# Mutating a nanobody against a DUF3240 protein

The target is a DUF3240 domain-containing protein from Burkholderiales.

Target sequence, possibly one domain of the protein: MDDSLYDCVLTLALPQALEEEALDLLLAHPQWVDGFSVVHAEGHGRLVQLPSVMEQIRGRARRCLVTVLMRHVHTPDLLQALQQTFPHPQAAWWITPLTSFGRLA

Starting nanobody, numbered sequentially rather than by an antibody scheme: QVQLVESGGGLVQAGGSLRLSCAASGSISKILSMGWYRQAPGKQRELVAAINSQGNIYYADSVKGRFTISRDNAKNTVYLQMNSLKPGDTAVYYCNLIARAGGVLTTYWGQGTQVTVSS

All structures here are computed, so every effect on binding is a prediction rather than a measurement.

## Round 1

The nanobody's Ala50, in CDR2, rests against target Gln84. What does the mutation Ala50 to Tyr do?

Prediction: Predicted binding is much weaker, with no reliable placement on the target. There is probably too little room for a ring beside Gln84. The starting design remains the parent, the design from which the next variant is made.

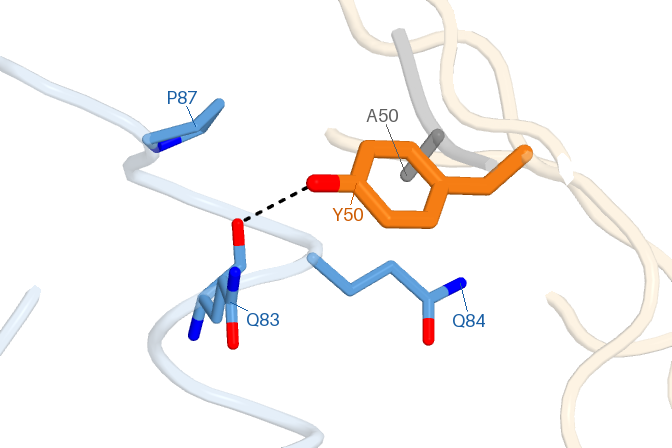
Ala50 (gray) to Tyr (orange), with target Gln83, Gln84 and Pro87 in blue. Here and below, any dashes link polar atoms that lie close in one sampled model; the text goes by what most predictions agree on, which may be fewer bonds.

## Round 2

CDR2's Tyr58 hydrogen-bonds to target Gln83 and lies against both Gln83 and Pro87. How does Tyr58 to Leu fare?

Prediction: It ranks far below the parent, and its docking is uncertain. Leucine is hydrophobic but lacks the flat ring and hydroxyl that seem to suit this patch.

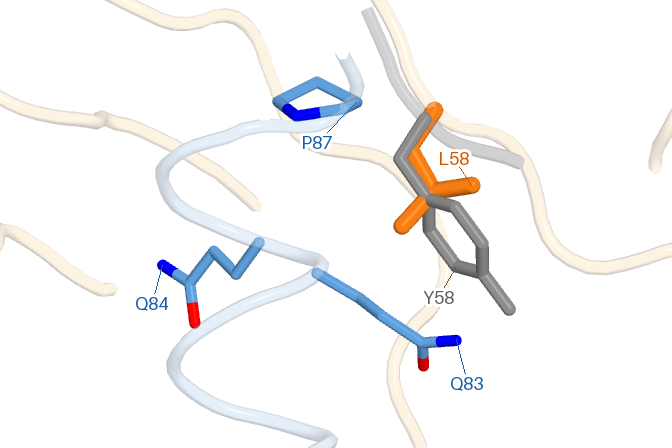
Tyr58 to Leu, with target Gln83, Gln84 and Pro87.

## Round 3

In CDR3, Asn96 hydrogen-bonds to target Gln84, while Ile98 touches target Leu25 and Gln84. What happens with Asn96 to Lys plus Ile98 to Tyr?

Prediction: Predicted affinity decreases sharply, and no dependable complex emerges. Either larger side chain could crowd Gln84, but their effects cannot be separated.

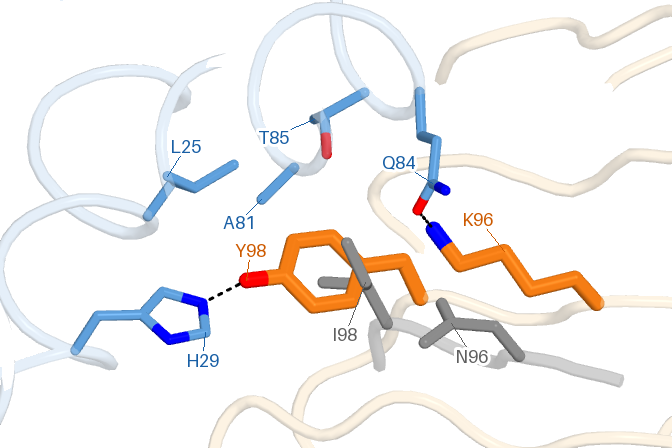
Asn96 to Lys and Ile98 to Tyr, with target Leu25, Gln84 and nearby residues.

## Round 4

Ser33 in CDR1 nestles against target Gln84, hydrogen-bonding to its side chain and backbone. What follows from Ser33 to Tyr?

Prediction: The variant greatly underperforms the parent in silico and has no settled binding mode. Tyrosine keeps a hydroxyl but likely holds it too far out for serine's bonds.

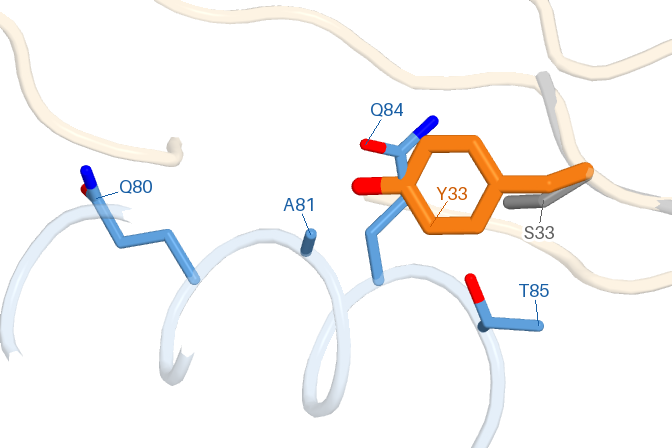
Ser33 to Tyr, overlaid on the parent's pose, with target Gln80, Ala81, Gln84 and Thr85.

## Round 5

CDR3's Thr107 hydrogen-bonds to target His29. What is the effect of Thr107 to Leu?

Prediction: Predicted binding is essentially unchanged, and the parent stays. Leu107 leans on His29, while nanobody Leu105 loses touch with target Ala28. The hydrogen bond appears replaceable by packing.

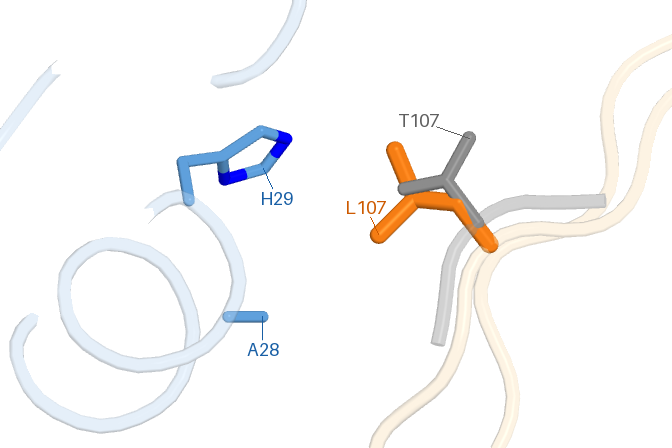
Thr107 to Leu, with target Ala28 and His29.

## Round 6

Nanobody Tyr58 spans target Gln83 and Pro87, hydrogen-bonding to the former. Where does Tyr58 to Ile rank?

Prediction: It ranks far lower and cannot be placed with confidence. As with leucine, a branched aliphatic side chain seems a poor substitute for the ring.

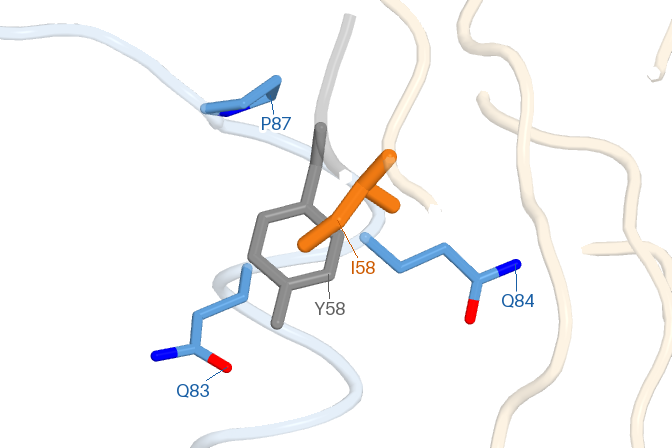
Tyr58 to Ile, with target Gln83, Gln84 and Pro87.

## Round 7

CDR2's Asn56 touches target Pro87, and CDR3's Thr107 hydrogen-bonds to target His29. What do Asn56 to Leu and Thr107 to Phe do together?

Prediction: Predicted binding is weaker. Leu56 meets target Pro87 and His88, and Phe107 meets target Leu25, His29 and Ala81. However, nanobody Ser33 loses a hydrogen bond to target Gln84, and nanobody Ile98 loses contact with Leu25. Bulk from either mutation may disturb the central fit.

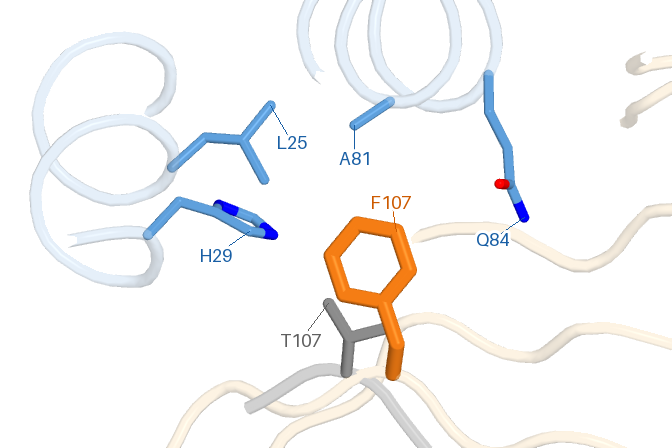
Thr107 to Phe, with target Leu25, His29, Ala81 and Gln84.

## Round 8

The parent's Asn56 sits against target Pro87. How does Asn56 to His compare?

Prediction: It ranks about level with the parent and is not kept. His56 makes the same contact, suggesting that this position tolerates some change in shape.

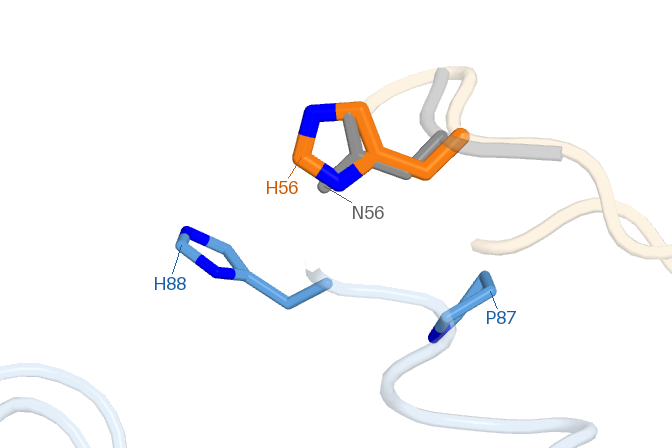
Asn56 to His, with target Pro87 and His88.

## Round 9

Asn52 in CDR2 hydrogen-bonds to the backbone of target Thr85. What comes of Asn52 to Tyr?

Prediction: Predicted affinity decreases greatly, leaving the bound arrangement unclear. A long aromatic side chain probably cannot fit where the short amide meets the backbone.

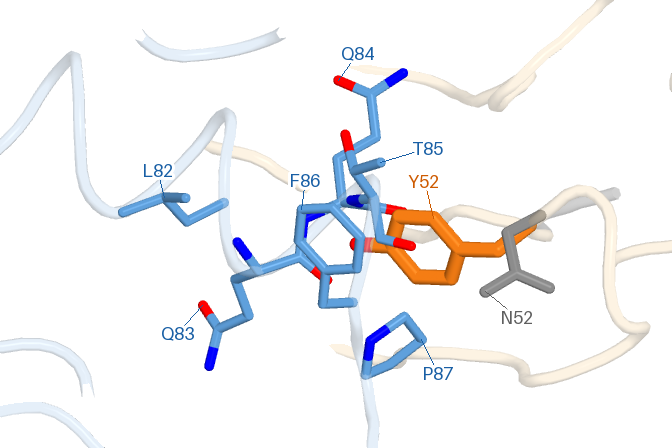
Asn52 to Tyr, overlaid on the parent's pose, with target residues Leu82 through Pro87.

## Round 10

Nanobody Asn96 hydrogen-bonds to target Gln84. What does Asn96 to Thr do?

Prediction: It underperforms the parent in silico. Thr96 still bonds to Gln84, but nanobody Ser33 loses its bond to that side chain. Asparagine may position Gln84 better for its other partners.

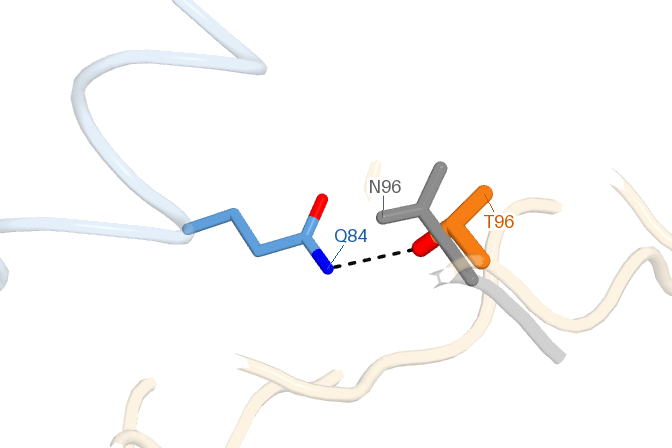
Asn96 to Thr, with target Gln84.

## Round 11

Nanobody Asn56 contacts target Pro87. How does Asn56 to Asp fare?

Prediction: Predicted binding is stronger, and this variant becomes the parent. Asp56 still contacts Pro87, while nanobody Ser33 trades its hydrogen bond with the target's Gln84 backbone for one with Thr85. The negative charge may help, but the contacts do not clearly explain the gain.

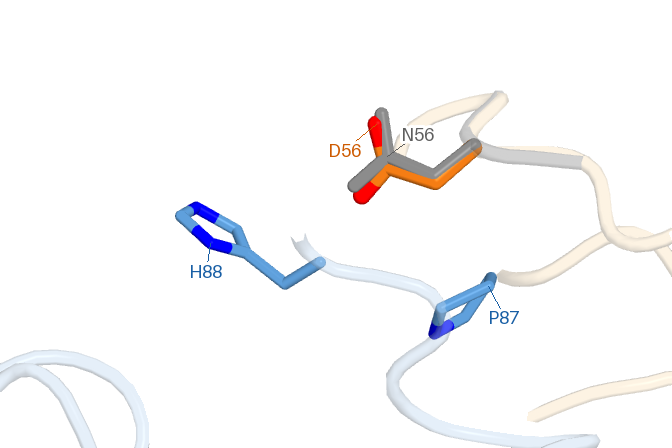
Asn56 to Asp, with target Pro87 and His88.

## Round 12

The parent's Ser33 touches and hydrogen-bonds to target Gln84 and Thr85, and its Asp56 meets target Pro87. What happens with Ser33 to Gln plus Asp56 to Leu?

Prediction: The pair ranks far lower, with no trustworthy docking. Leu56 still allowed a defined complex in round 7, so crowding by Gln33 is plausible, though not isolated here.

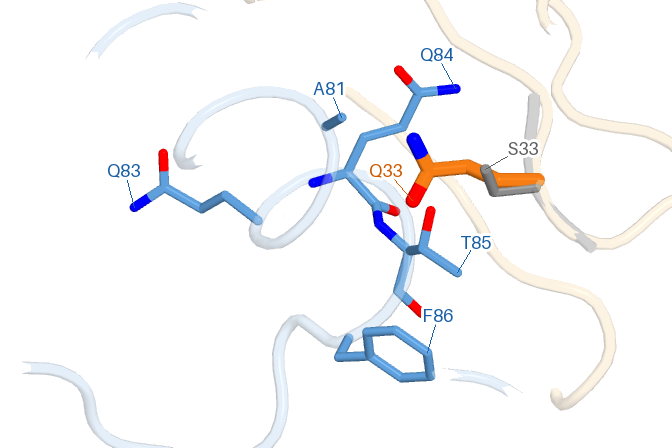
Ser33 to Gln, overlaid on the parent's pose, with target Gln84, Thr85 and nearby residues.

## Round 13

CDR3's Ile98 lies against target Leu25 and Gln84. What is the effect of Ile98 to Val?

Prediction: Predicted affinity increases, and Val98 joins Asp56 in the parent. Valine only grazes target Leu25, Gln84 and Thr85. Elsewhere, nanobody Leu32 reaches target Glu21, the backbone of nanobody Arg45 bonds to target Gln80, and nanobody Ser33 switches its bond from Thr85 back to the Gln84 backbone. Nanobody Leu105 loses target Ala28. Trimming one carbon may let the surrounding surfaces settle together.

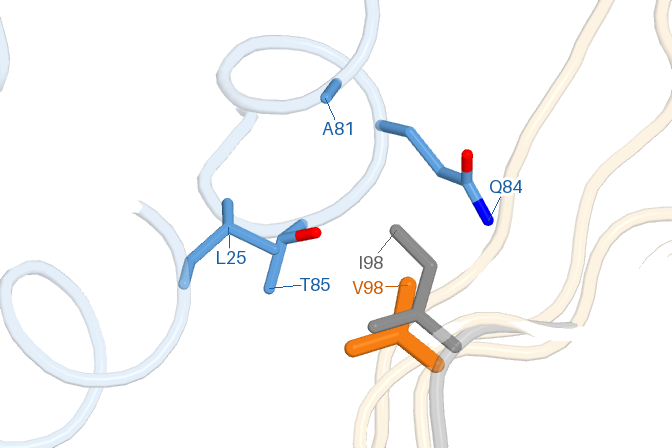
Ile98 to Val, with target Leu25, Ala81, Gln84 and Thr85.

## Round 14

The parent's Tyr58 now rests on target Gln83 and Pro87 without a hydrogen bond. What follows from Tyr58 to Arg?

Prediction: Predicted binding is far weaker, and the complex is poorly defined. Together with leucine and isoleucine, flexible, charged arginine points to a need for the ring's flat surface.

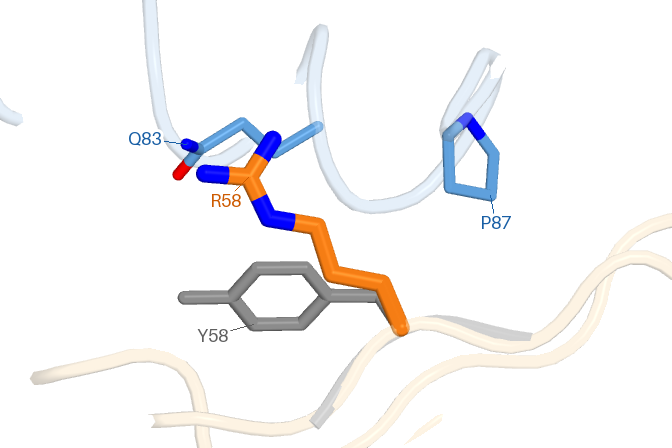
Tyr58 to Arg, overlaid on the parent's pose, with target Gln83 and Pro87.

## Round 15

Nanobody Asp56 touches target Pro87. Where does Asp56 to Tyr rank?

Prediction: It ranks lower than the parent. Tyr56 covers target Pro87, His88 and Pro89, and nanobody Asn52 also reaches Pro87, but nanobody Ser33 loses its packing against target Thr85. That loss, or the missing charge, may outweigh the wider contact.

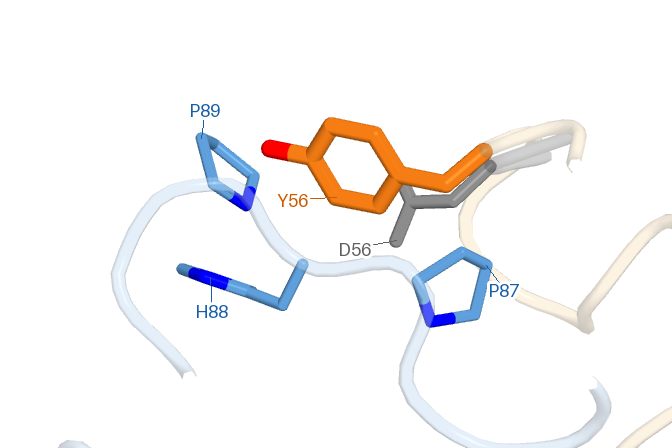
Asp56 to Tyr, with target Pro87, His88 and Pro89.

## Round 16

CDR1's Gly35 makes only glancing contact with target Gln84. What does Gly35 to Tyr do?

Prediction: Predicted affinity decreases steeply, and no convincing pose is found. The space beside glycine is probably needed for Gln84 and its partners.

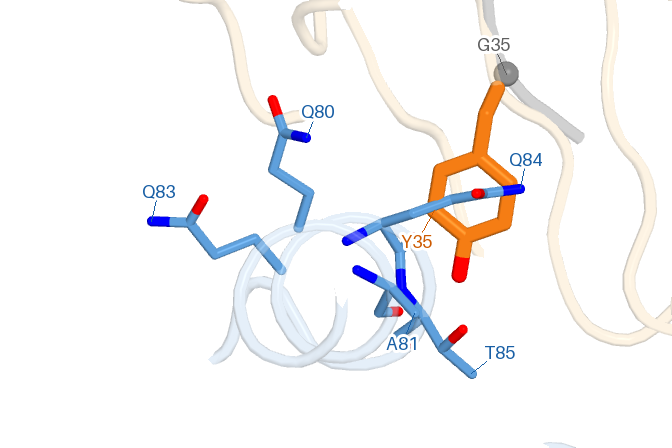
Gly35 to Tyr, overlaid on the parent's pose, with target Gln80, Gln84 and nearby residues.

## Round 17

Nanobody Ser33 touches target Gln84 and Thr85 and bonds to the Gln84 backbone, while CDR2's Ile57 just brushes target Pro87. How does Ser33 to Pro plus Ile57 to Val fare?

Prediction: The variant heavily underperforms in silico, and its placement is unreliable. Proline removes serine's hydrogen-bond donors and constrains the backbone, a plausible cause, though Val57 may contribute.

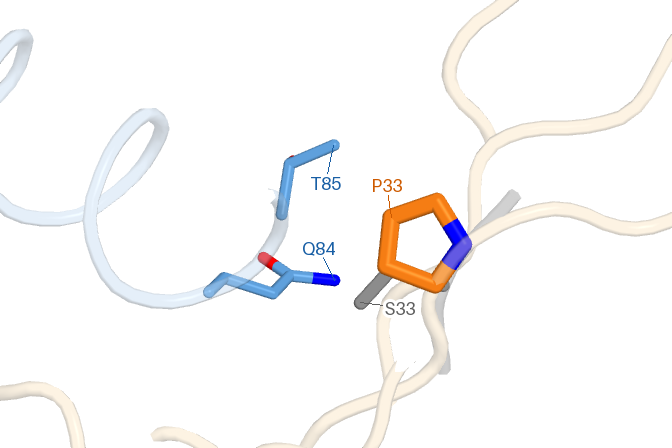
Ser33 to Pro, overlaid on the parent's pose, with target Gln84 and Thr85.

## Round 18

In CDR3, Arg100 forms a salt bridge with target Asp24, and Ala101 has no consistent target contact. What comes of Arg100 to Tyr plus Ala101 to Ser?

Prediction: The pair outperforms the parent in silico, and both mutations carry forward. Tyr100 lies against Asp24 and hydrogen-bonds to it, while Ser101 makes no lasting contact. Nanobody Val98 settles against target Leu25, and nanobody Ser33 shifts its bond from the target's Gln84 backbone to Thr85. Packing plus a hydrogen bond may more than repay the lost salt bridge, but neither mutation is tested alone.

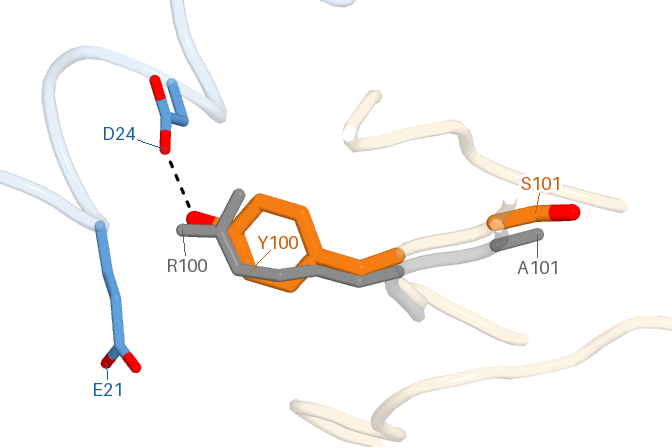
Arg100 to Tyr and Ala101 to Ser, with target Glu21 and Asp24.

## Round 19

CDR3's Leu105 sits against target Asp24 and Leu25. What is the effect of Leu105 to Met?

Prediction: Predicted binding is much weaker, with no well-defined complex, so the parent stays. Leucine's branched shape may fit this helix better than flexible methionine, though the contacts do not explain so large a drop.

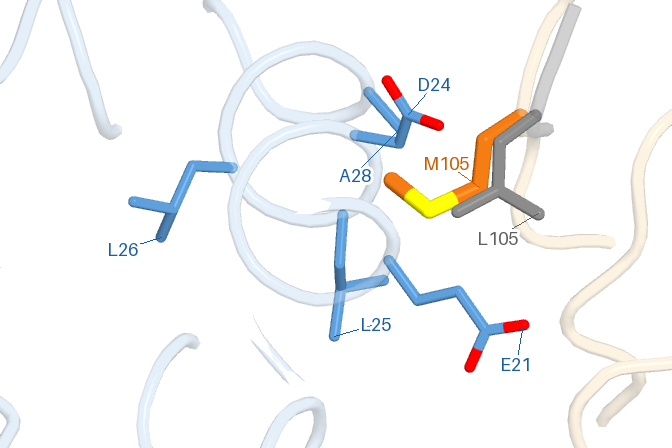
Leu105 to Met, overlaid on the parent's pose, with target Asp24, Leu25 and nearby residues.

## The resulting design

The best design, from round 18, carries Asn56 to Asp, Ile98 to Val, Arg100 to Tyr and Ala101 to Ser. It ranks far higher than the start, and its interface is modelled with confidence.

Final sequence: QVQLVESGGGLVQAGGSLRLSCAASGSISKILSMGWYRQAPGKQRELVAAINSQGDIYYADSVKGRFTISRDNAKNTVYLQMNSLKPGDTAVYYCNLVAYSGGVLTTYWGQGTQVTVSS

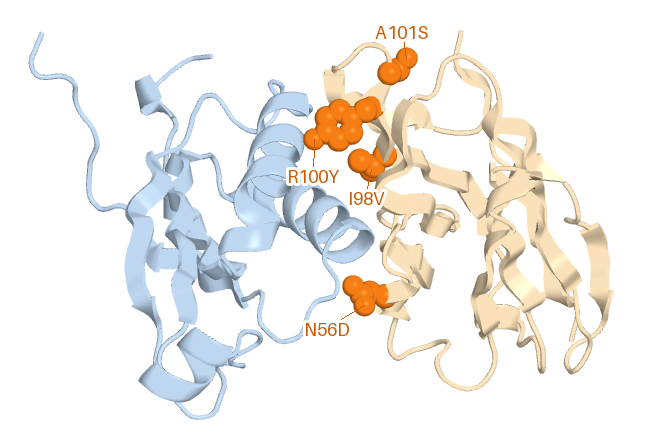
The final complex, with the target pale blue, the nanobody pale orange and the mutated side chains as orange spheres.

## What this target wants from a binder

The predictions favor a close fit around target Gln84 and Thr85, with hydrogen bonds from nanobody Ser33, Tyr37, Asn52 and Asn96, and small residues at positions 35 and 50. Framework residues Tyr37, Arg45 and Leu47 also engage target Gln80, though no mutation tests them.

Near target Gln83 and Pro87, they favor tyrosine's ring at nanobody position 58 and a compact aspartate at 56. Along the target helix bearing Glu21, Asp24 and Leu25, they favor valine at 98, leucine at 105, and tyrosine at 100 paired with serine at 101. The nanobody's untested Lys30 keeps a salt bridge to Glu21, and position 107 accepts threonine or leucine.

The predictions argue against bulky residues at nanobody positions 33, 35, 50 and 52, against replacing Tyr58 or Leu105, and against adding contacts at the edge at the expense of those around target Gln84 and Thr85.